# Side-chain replacements in a nanobody designed against a UspA domain

The starting design is a nanobody modelled against a bacterial UspA domain-containing protein, with its CDR3 lying along one of the target's strands.

Target sequence: MNIVVAYRKSHLHTKLLEEAIKQARTSEGTIHLITSLPGGPRQSVEELDESQNALDEAVQIVEKENIPCEAHLLVRGQSSGEDIVQFAQEHDAGLIIIGVEKKSKVGKFIMGSTAQHVVLQADCPVFTVK

Starting nanobody sequence: QVQLVESGGGSVQPGESLRLSCQASGRSISGDIMAWYRQAPGKQRELVARIDSGGITKYGDSAWGRFTISRDNTRNTVYLQMTSLNVEDTAVYYCNGKSISLERGLDITIYWGRGTQVTVSS

This is the structural model for those sequences.
């Protein structure tokens, strides 16, 4: 089973990788870590390099657990939600893992536009990590 | 998905040579940027050598003048020839690949081997 992880460097990155590893063991799956960047004239080379470095580190964590893993940096000129759903379709993903962060002053979890798009448009189960 | 398997590591004495091999499977790596990295105990991973699809190479400071990266696309294999080895070259050596596709903008795919141990001791 192909597991797609919407990966970005955040306070959730450890939880994302731990859950991805757990799910891959249960299903004997392969992990695809993806980071989506908007691109265009405002896209810095530094941000591309930082994203690649973060993905490289994450791949190493997963591979130490003896789980097949590839990382993907996508700069396709579309939204992160579109990139995640399209990539999952292209790879026949059986699961998408995505982080959901607290964004409300009253402590409620508010699903951002990326997570909202993925939940509504994905063709496979979506596992949220908070 | 590309699988990378490193071989040729082992224990040697200072001044000796080793040749590392990285065998790829799953698809051709002829269009990819391939590299060797190493990580010594307690140190950060560092670039040893890189070779692009056109054969252009770049070497890390620690490898300068002593190591040679090469590729054989007909065998889907990358090599690292190491000469004049010393104790500071003791590390796990990792093969790495990057695939770049422009079909949908820019897609970079990154994949790693599991590494091979090189130990240089007197």
């Amino acid at each position: 089973m192909n597991i797609v992880v919407a990966y970005r460097k955040s306070h959730l990155h450890t939880k994302l990788l731990e859950e991805a590893i757990k799910q891959a063991r249960t299903s004997e799956g392969t992990i695809h870590l993806i980071t989506s960047l908007p691109g265009g004239p405002r896209q810095s080379v530094e941000e591309l390099d930082e994203s690649q470095n973060a993905l490289d580190e994450a791949v190493q964590i997963v591979e130490k657990e003896n789980i097949p893993c590839e990382a993907h940096l996508l700069v396709r000129g579309q939204s992160s939600g579109e990139d995640i759903v399209q990539f999952a379709q292209e790879h026949d993903a059986g699961l998408i893992i995505i982080g959901v962060e607290k964004k409300s002053k009253v402590g409620k979890f508010i699903m951002g536009s990326t997570a909202q798009h993925v939940v509504l448009q994905a063709d496979c189960p979506v596992f949220t990590v908070k | 998905q590309v699988q990378l398997v490193e071989s040729g590591g082992g224990s040697v004495q200072p001044g000796e040579s080793l040749r590392l091999s990285c065998q790829a499977s799953g698809r051709s790596i002829s269009g990819d940027i391939m590299a060797w990295y190493r990580q010594a105990p307690g140190k950060q991973r560092e670039l040893v050598a890189r070779i692009d699809s056109g054969g252009i190479t770049k070497y890390g400071d620690s490898a300068w003048g002593r190591f040679t990266i090469s590729r054989d696309n007909t065998r889907n294999t990358v090599y690292l020839q190491m000469t004049s080895l010393n104790v500071e070259d003791t590390a796990v050596y990792y093969c790495n690949g990057k695939s770049i596709s422009l079909e949908r903008g820019l897609d970079i795919t990154i994949y790693w081997g599991r590494g091979t141990q090189v130990t240089v001791s007197s």

Residues are numbered sequentially along each chain, not by an antibody scheme. All structures here are computed, and the effect of each replacement is inferred from how a model rates the interface, not from experiment.

In CDR3, L106, I108 and I110 form backbone hydrogen bonds with target V75, L73 and A71, as though adding a strand to the sheet. Between them, D107 makes a salt bridge with target R76 and T109 a hydrogen bond with target H72. Nanobody R104 reaches Q86 and E90 on one target helix, while K98, I110 and the framework residues R45, W112 and R114 meet another, which runs through target Q52, D56, Q60 and E63. The nanobody's N-terminus touches target E70.

Each variant is made from the working design, the best so far, and compared with it. Replacements are always in the nanobody.

## R104->I

R104->I, in CDR3, scores far below the working design, and the model can no longer place the nanobody reliably. The arginine forms a salt bridge with target E90 and a hydrogen bond with Q86, while resting against the like-charged R76. Isoleucine can supply neither polar interaction, which probably explains the loss.

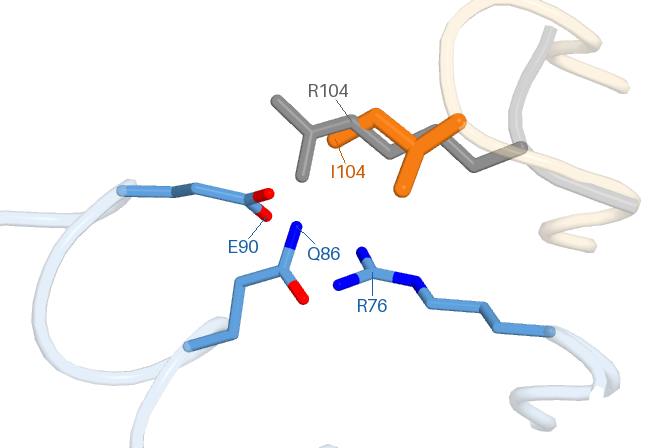
R104->I beside target R76, Q86 and E90, with the old side chain in gray, the new one in orange and target residues in blue. Each close-up shows one of several predicted models, with close polar atoms joined by dashes; the text follows the consensus of the predictions, so the two can differ.

## R104->K/T109->I

With R104->K/T109->I, predicted binding goes down sharply and the pose becomes uncertain. Lysine keeps the positive charge, but is shorter than arginine and offers fewer hydrogen bonds to target Q86 and E90. Isoleucine removes the hydroxyl with which T109 bonds to target H72. Either change could be responsible.

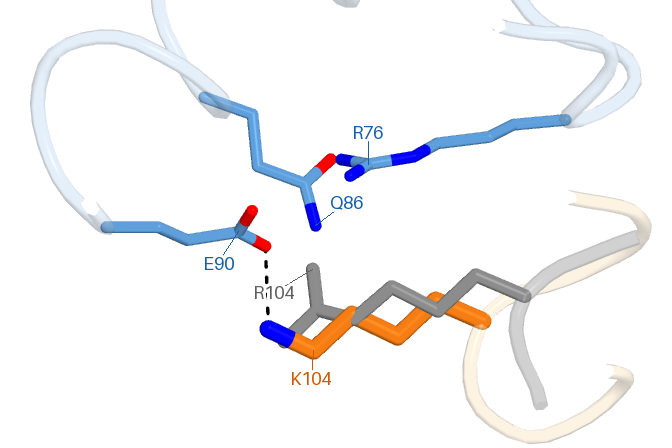
R104->K with target R76, Q86 and E90.

## K98->R/I110->Y

The CDR3 pair K98->R/I110->Y is predicted to be very harmful, leaving no dependable binding mode. In the working design, K98 hydrogen-bonds to target Q52, and I110 lies against Q52 and D56 while its backbone pairs with A71. Larger side chains might crowd this junction of helix and strand, but the variant does not separate their effects.

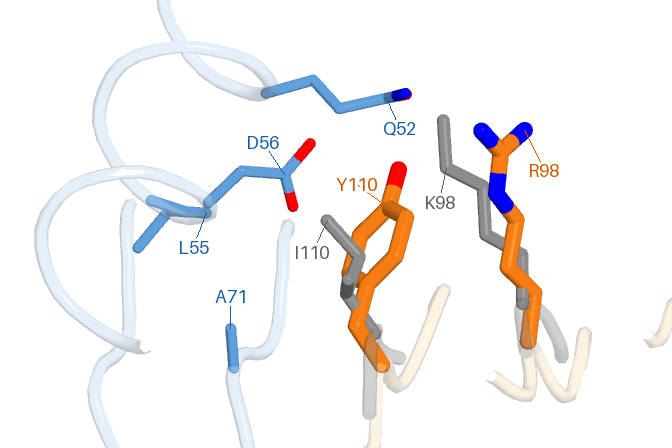
K98->R and I110->Y with target Q52, L55, D56 and A71.

## R104->Y/G105->R

By the model, R104->Y/G105->R is much less likely to bind, and its placement is unresolved. Tyrosine gives up the salt bridge to target E90. G105 only grazes target V75 and R76, so arginine there may bring a positive charge near R76 while restricting a flexible part of the loop.

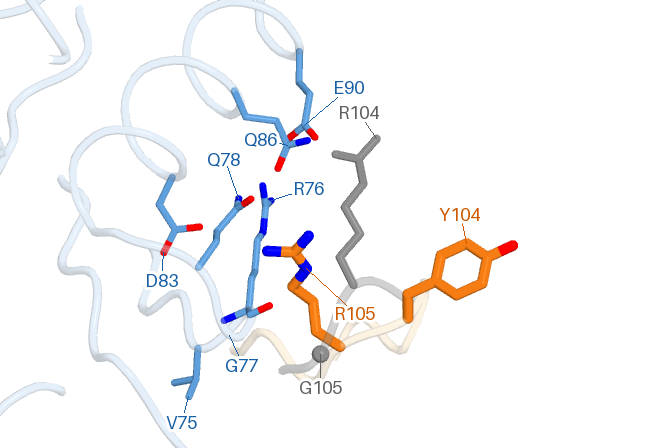
R104->Y/G105->R laid onto the earlier design's pose, with target residues including V75, R76, Q86 and E90.

## D107->E

D107->E is predicted to be harmless but no improvement, so aspartate stays. Glutamate preserves the contact with target L74 and the salt bridge with R76, and also rests against R76, which nanobody R104 ceases to do. Elsewhere, nanobody I108 gains contact with target Q52, and nanobody R45 approaches the like-charged target K64. Either acid appears able to serve here.

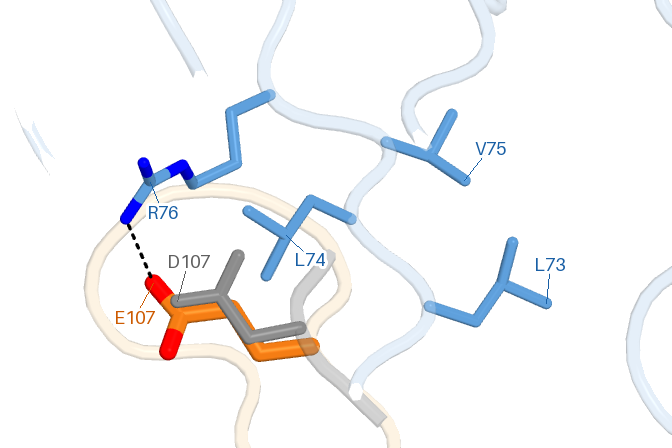
D107->E with target L73, L74, V75 and R76.

## K98->S/L106->F

K98->S/L106->F is predicted to diminish binding severely, and the model settles on no clear complex. Serine is probably too short to reach target Q52 as lysine does. Phenylalanine puts a rigid ring where leucine fits against target V75, possibly disturbing their backbone pairing. The two effects cannot be told apart.

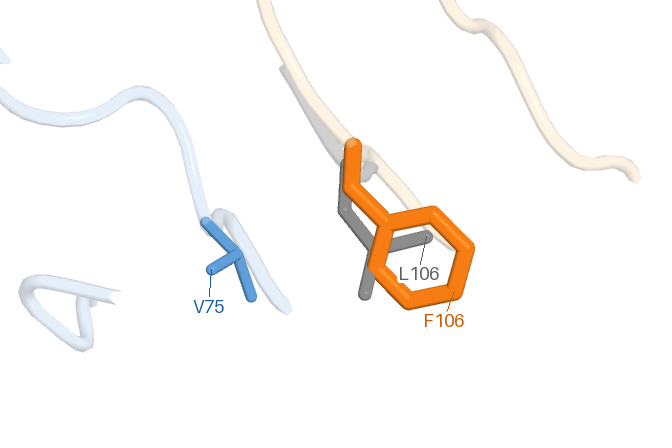
L106->F beside target V75.

## R104->S/L106->V

Computed binding falls steeply with R104->S/L106->V, and the docking becomes unreliable. Both side chains shrink: serine cannot replace the salt bridge to target E90, and valine may cover target V75 less well than leucine. The failure of R104->I alone suggests that losing the arginine could be enough.

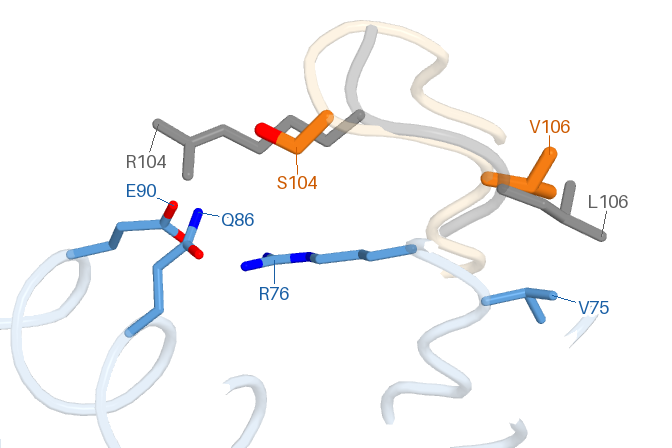
R104->S and L106->V with target V75, R76, Q86 and E90.

## R104->P

R104->P scores far below the working design and yields no trustworthy pose. Proline removes the side chain that reaches target Q86 and E90, and it may also distort the loop just before the paired strand. The starting sequence remains the working design.

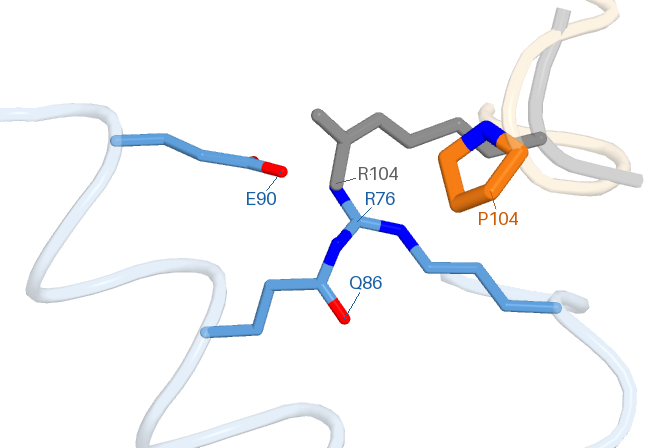
R104->P with target R76, Q86 and E90.

## K58->E

K58->E, in CDR2, scores above the starting sequence and becomes the working design. Neither lysine nor glutamate makes a lasting contact with the target, so the interface offers no direct explanation. The charge reversal may act through the nanobody's own conformation or overall charge.

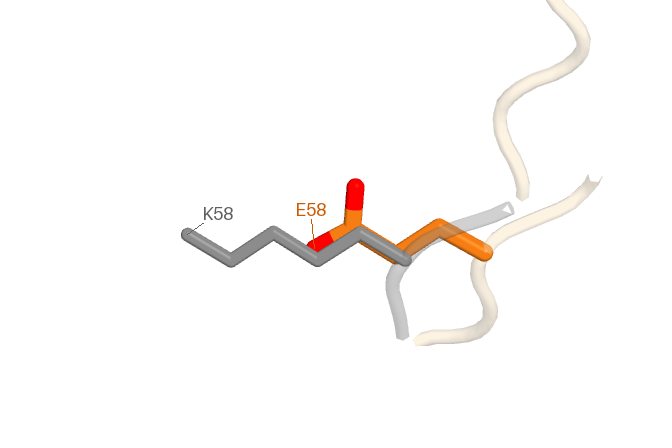
K58->E, with no target residue near enough to draw.

## R104->Y

On the background carrying E58, R104->Y is predicted to diminish binding and is not kept. Tyrosine rests against target R76 and E90, but the salt bridge to E90 is gone. Nanobody R45 also loses its close fit against target Q60, as does nanobody I110 against target D56.

The penalty is milder than with isoleucine or proline, perhaps because the ring fills some of the arginine's space, although the background also differs.

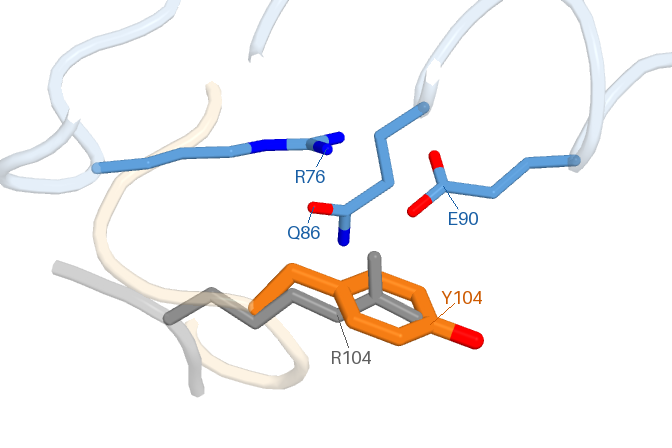
R104->Y with target R76, Q86 and E90.

## G31->N

G31->N leaves computed binding essentially unchanged and is not adopted. This CDR1 position has no persistent target contact with either residue, so the added amide has no evident partner across the interface.

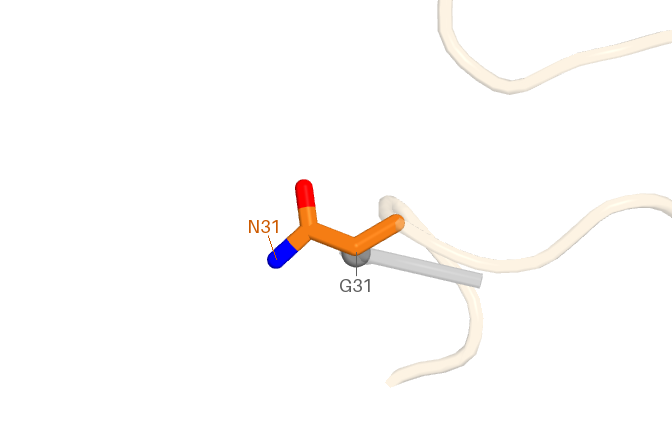
G31->N, with no target residue within drawing range.

## G31->N/S53->G

G31->N/S53->G scores about level with the working design, which is retained. Like position 31, position 53 in CDR2 makes no stable contact with the target before or after replacement. Removing the serine side chain seems to matter little in this combination.

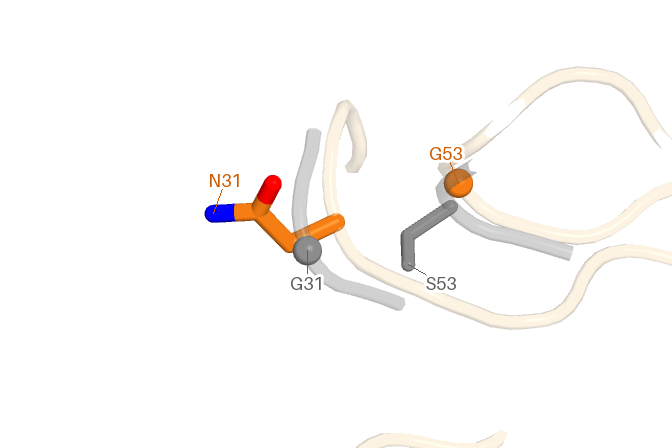
G31->N and S53->G, with no target residue close enough to show.

## M34->I/S53->G

M34->I/S53->G is predicted to be helpful, and both replacements enter the working design. Neither site engages the target, so contacts do not account for the gain. Position 34 in CDR1 usually points into a nanobody's core, where isoleucine might alter support for the loops. The neutral result of the previous pair hints at M34->I as the cause, but it is never tested alone.

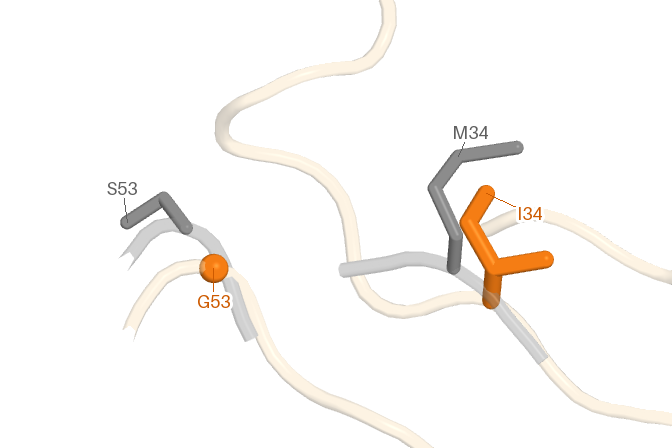
M34->I and S53->G, with no nearby target residue to draw.

## K98->R

K98->R is predicted to boost binding greatly and is carried forward. Arginine keeps the hydrogen bond to target Q52 and adds a salt bridge with D56, about one helical turn along. Its longer reach and broad guanidinium group plausibly let it engage both. Nearby, nanobody I110 exchanges contact with target D56 for the hydrophobic L55.

This result casts suspicion on I110->Y in the earlier failed pair, though that variant lacked the replacements since made at positions 34, 53 and 58.

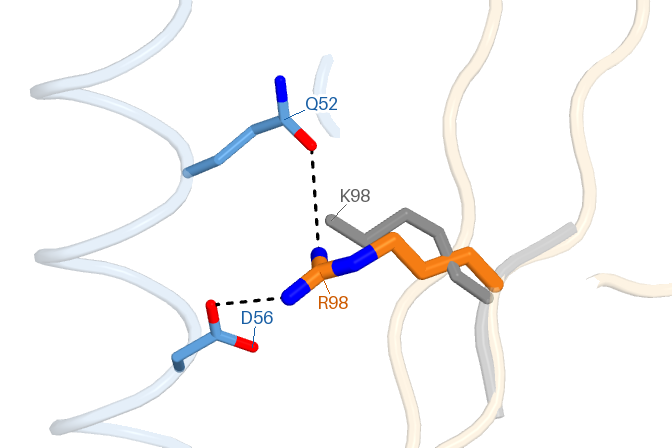
K98->R with target Q52 and D56.

## I108->N

I108->N, in CDR3, makes binding far less likely by the model, which loses any firm placement of the nanobody. I108 pairs with the backbone of target L73 and lies against that leucine. Asparagine could in principle keep the backbone bonds, but it is polar and less suited to a strand, so it probably weakens both the hydrophobic contact and the pairing.

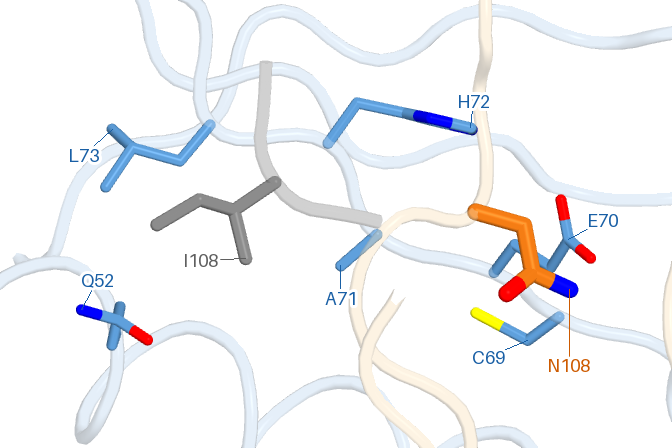
I108->N laid onto the earlier design's pose, with target Q52 and C69 through L73.

## Y111->P

Predicted binding drops heavily with Y111->P, and the pose is left in doubt. Y111 only brushes target C69 and E70, so its direct contacts explain little. It lies between nanobody I110 and W112, however, and proline, with its constrained backbone and missing amide hydrogen, may displace both of these interface residues.

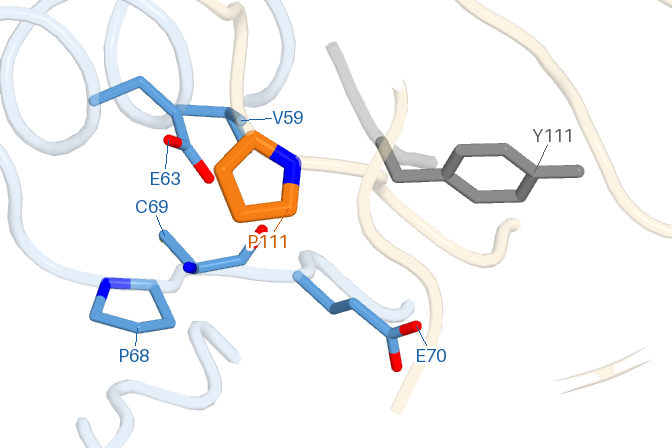
Y111->P laid onto the earlier design's pose, with target V59, E63, P68, C69 and E70.

## L106->R/D107->H

L106->R/D107->H scores far below the working design and is discarded. R106 retains the backbone bond to target V75 but loses leucine's side-chain contact with it. H107 still lies against target L74 and gains a hydrogen bond to H72, but the salt bridge to R76 disappears. Backbone pairing and a new hydrogen bond appear not to offset these losses, whose separate costs are unknown.

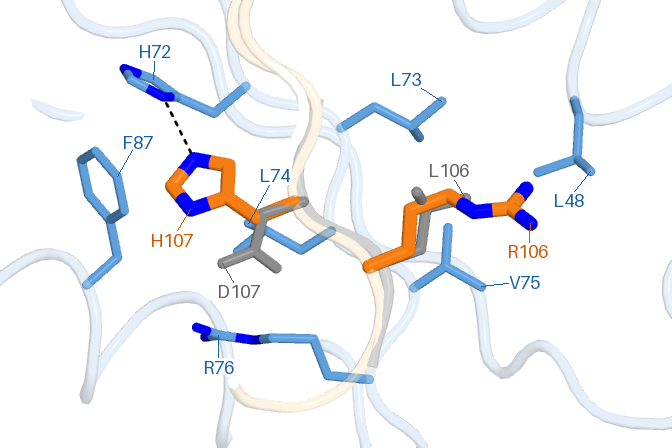
L106->R and D107->H with target residues including H72, L74, V75 and R76.

## The resulting design

The best design carries M34->I/S53->G/K58->E/K98->R. It scores far above the start, and its interface is predicted with confidence.

Final nanobody sequence: QVQLVESGGGSVQPGESLRLSCQASGRSISGDIIAWYRQAPGKQRELVARIDGGGITEYGDSAWGRFTISRDNTRNTVYLQMTSLNVEDTAVYYCNGRSISLERGLDITIYWGRGTQVTVSS

Of the replaced residues, only R98 contacts the target. The original strand pairing persists, while nanobody W112 now also hydrogen-bonds to target D56 and nanobody R114 forms a salt bridge with target E63.

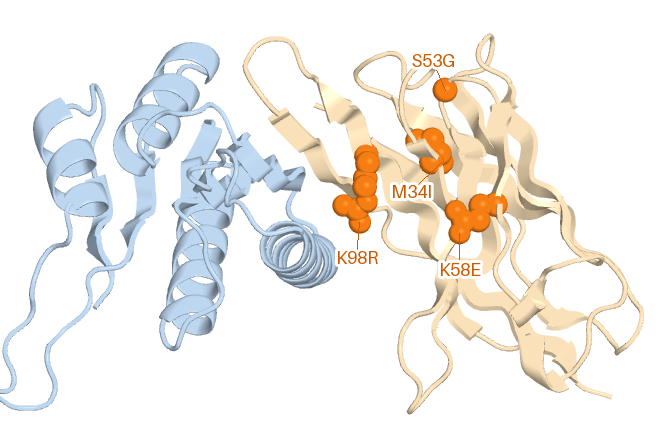
The final complex, with the target in pale blue, the nanobody in pale orange and side chains that differ from the start as orange spheres.

## What the predictions favor against this target

The predictions favor a CDR3 strand paired with target A71, L73 and V75, with aliphatic side chains at nanobody positions 106, 108 and 110. Of these, only I108 is tested alone. Between them, either acid at 107 suits target R76, and threonine at 109 supplies a hydrogen bond to target H72.

Arginine is preferred on both flanks: at nanobody position 98 for target Q52 and D56, and at 104 for target E90. Framework R45, W112 and R114 extend the interface along the target helix, though none is varied. Changes away from the interface can also improve predicted binding, for reasons the contacts do not reveal.

The changes to avoid are removing R104, making position 108 polar and placing proline at 111. Bulky aromatics at 106 or 110, arginine at 105 or 106 and loss of the acid at 107 are also suspect, although each is seen only alongside another replacement.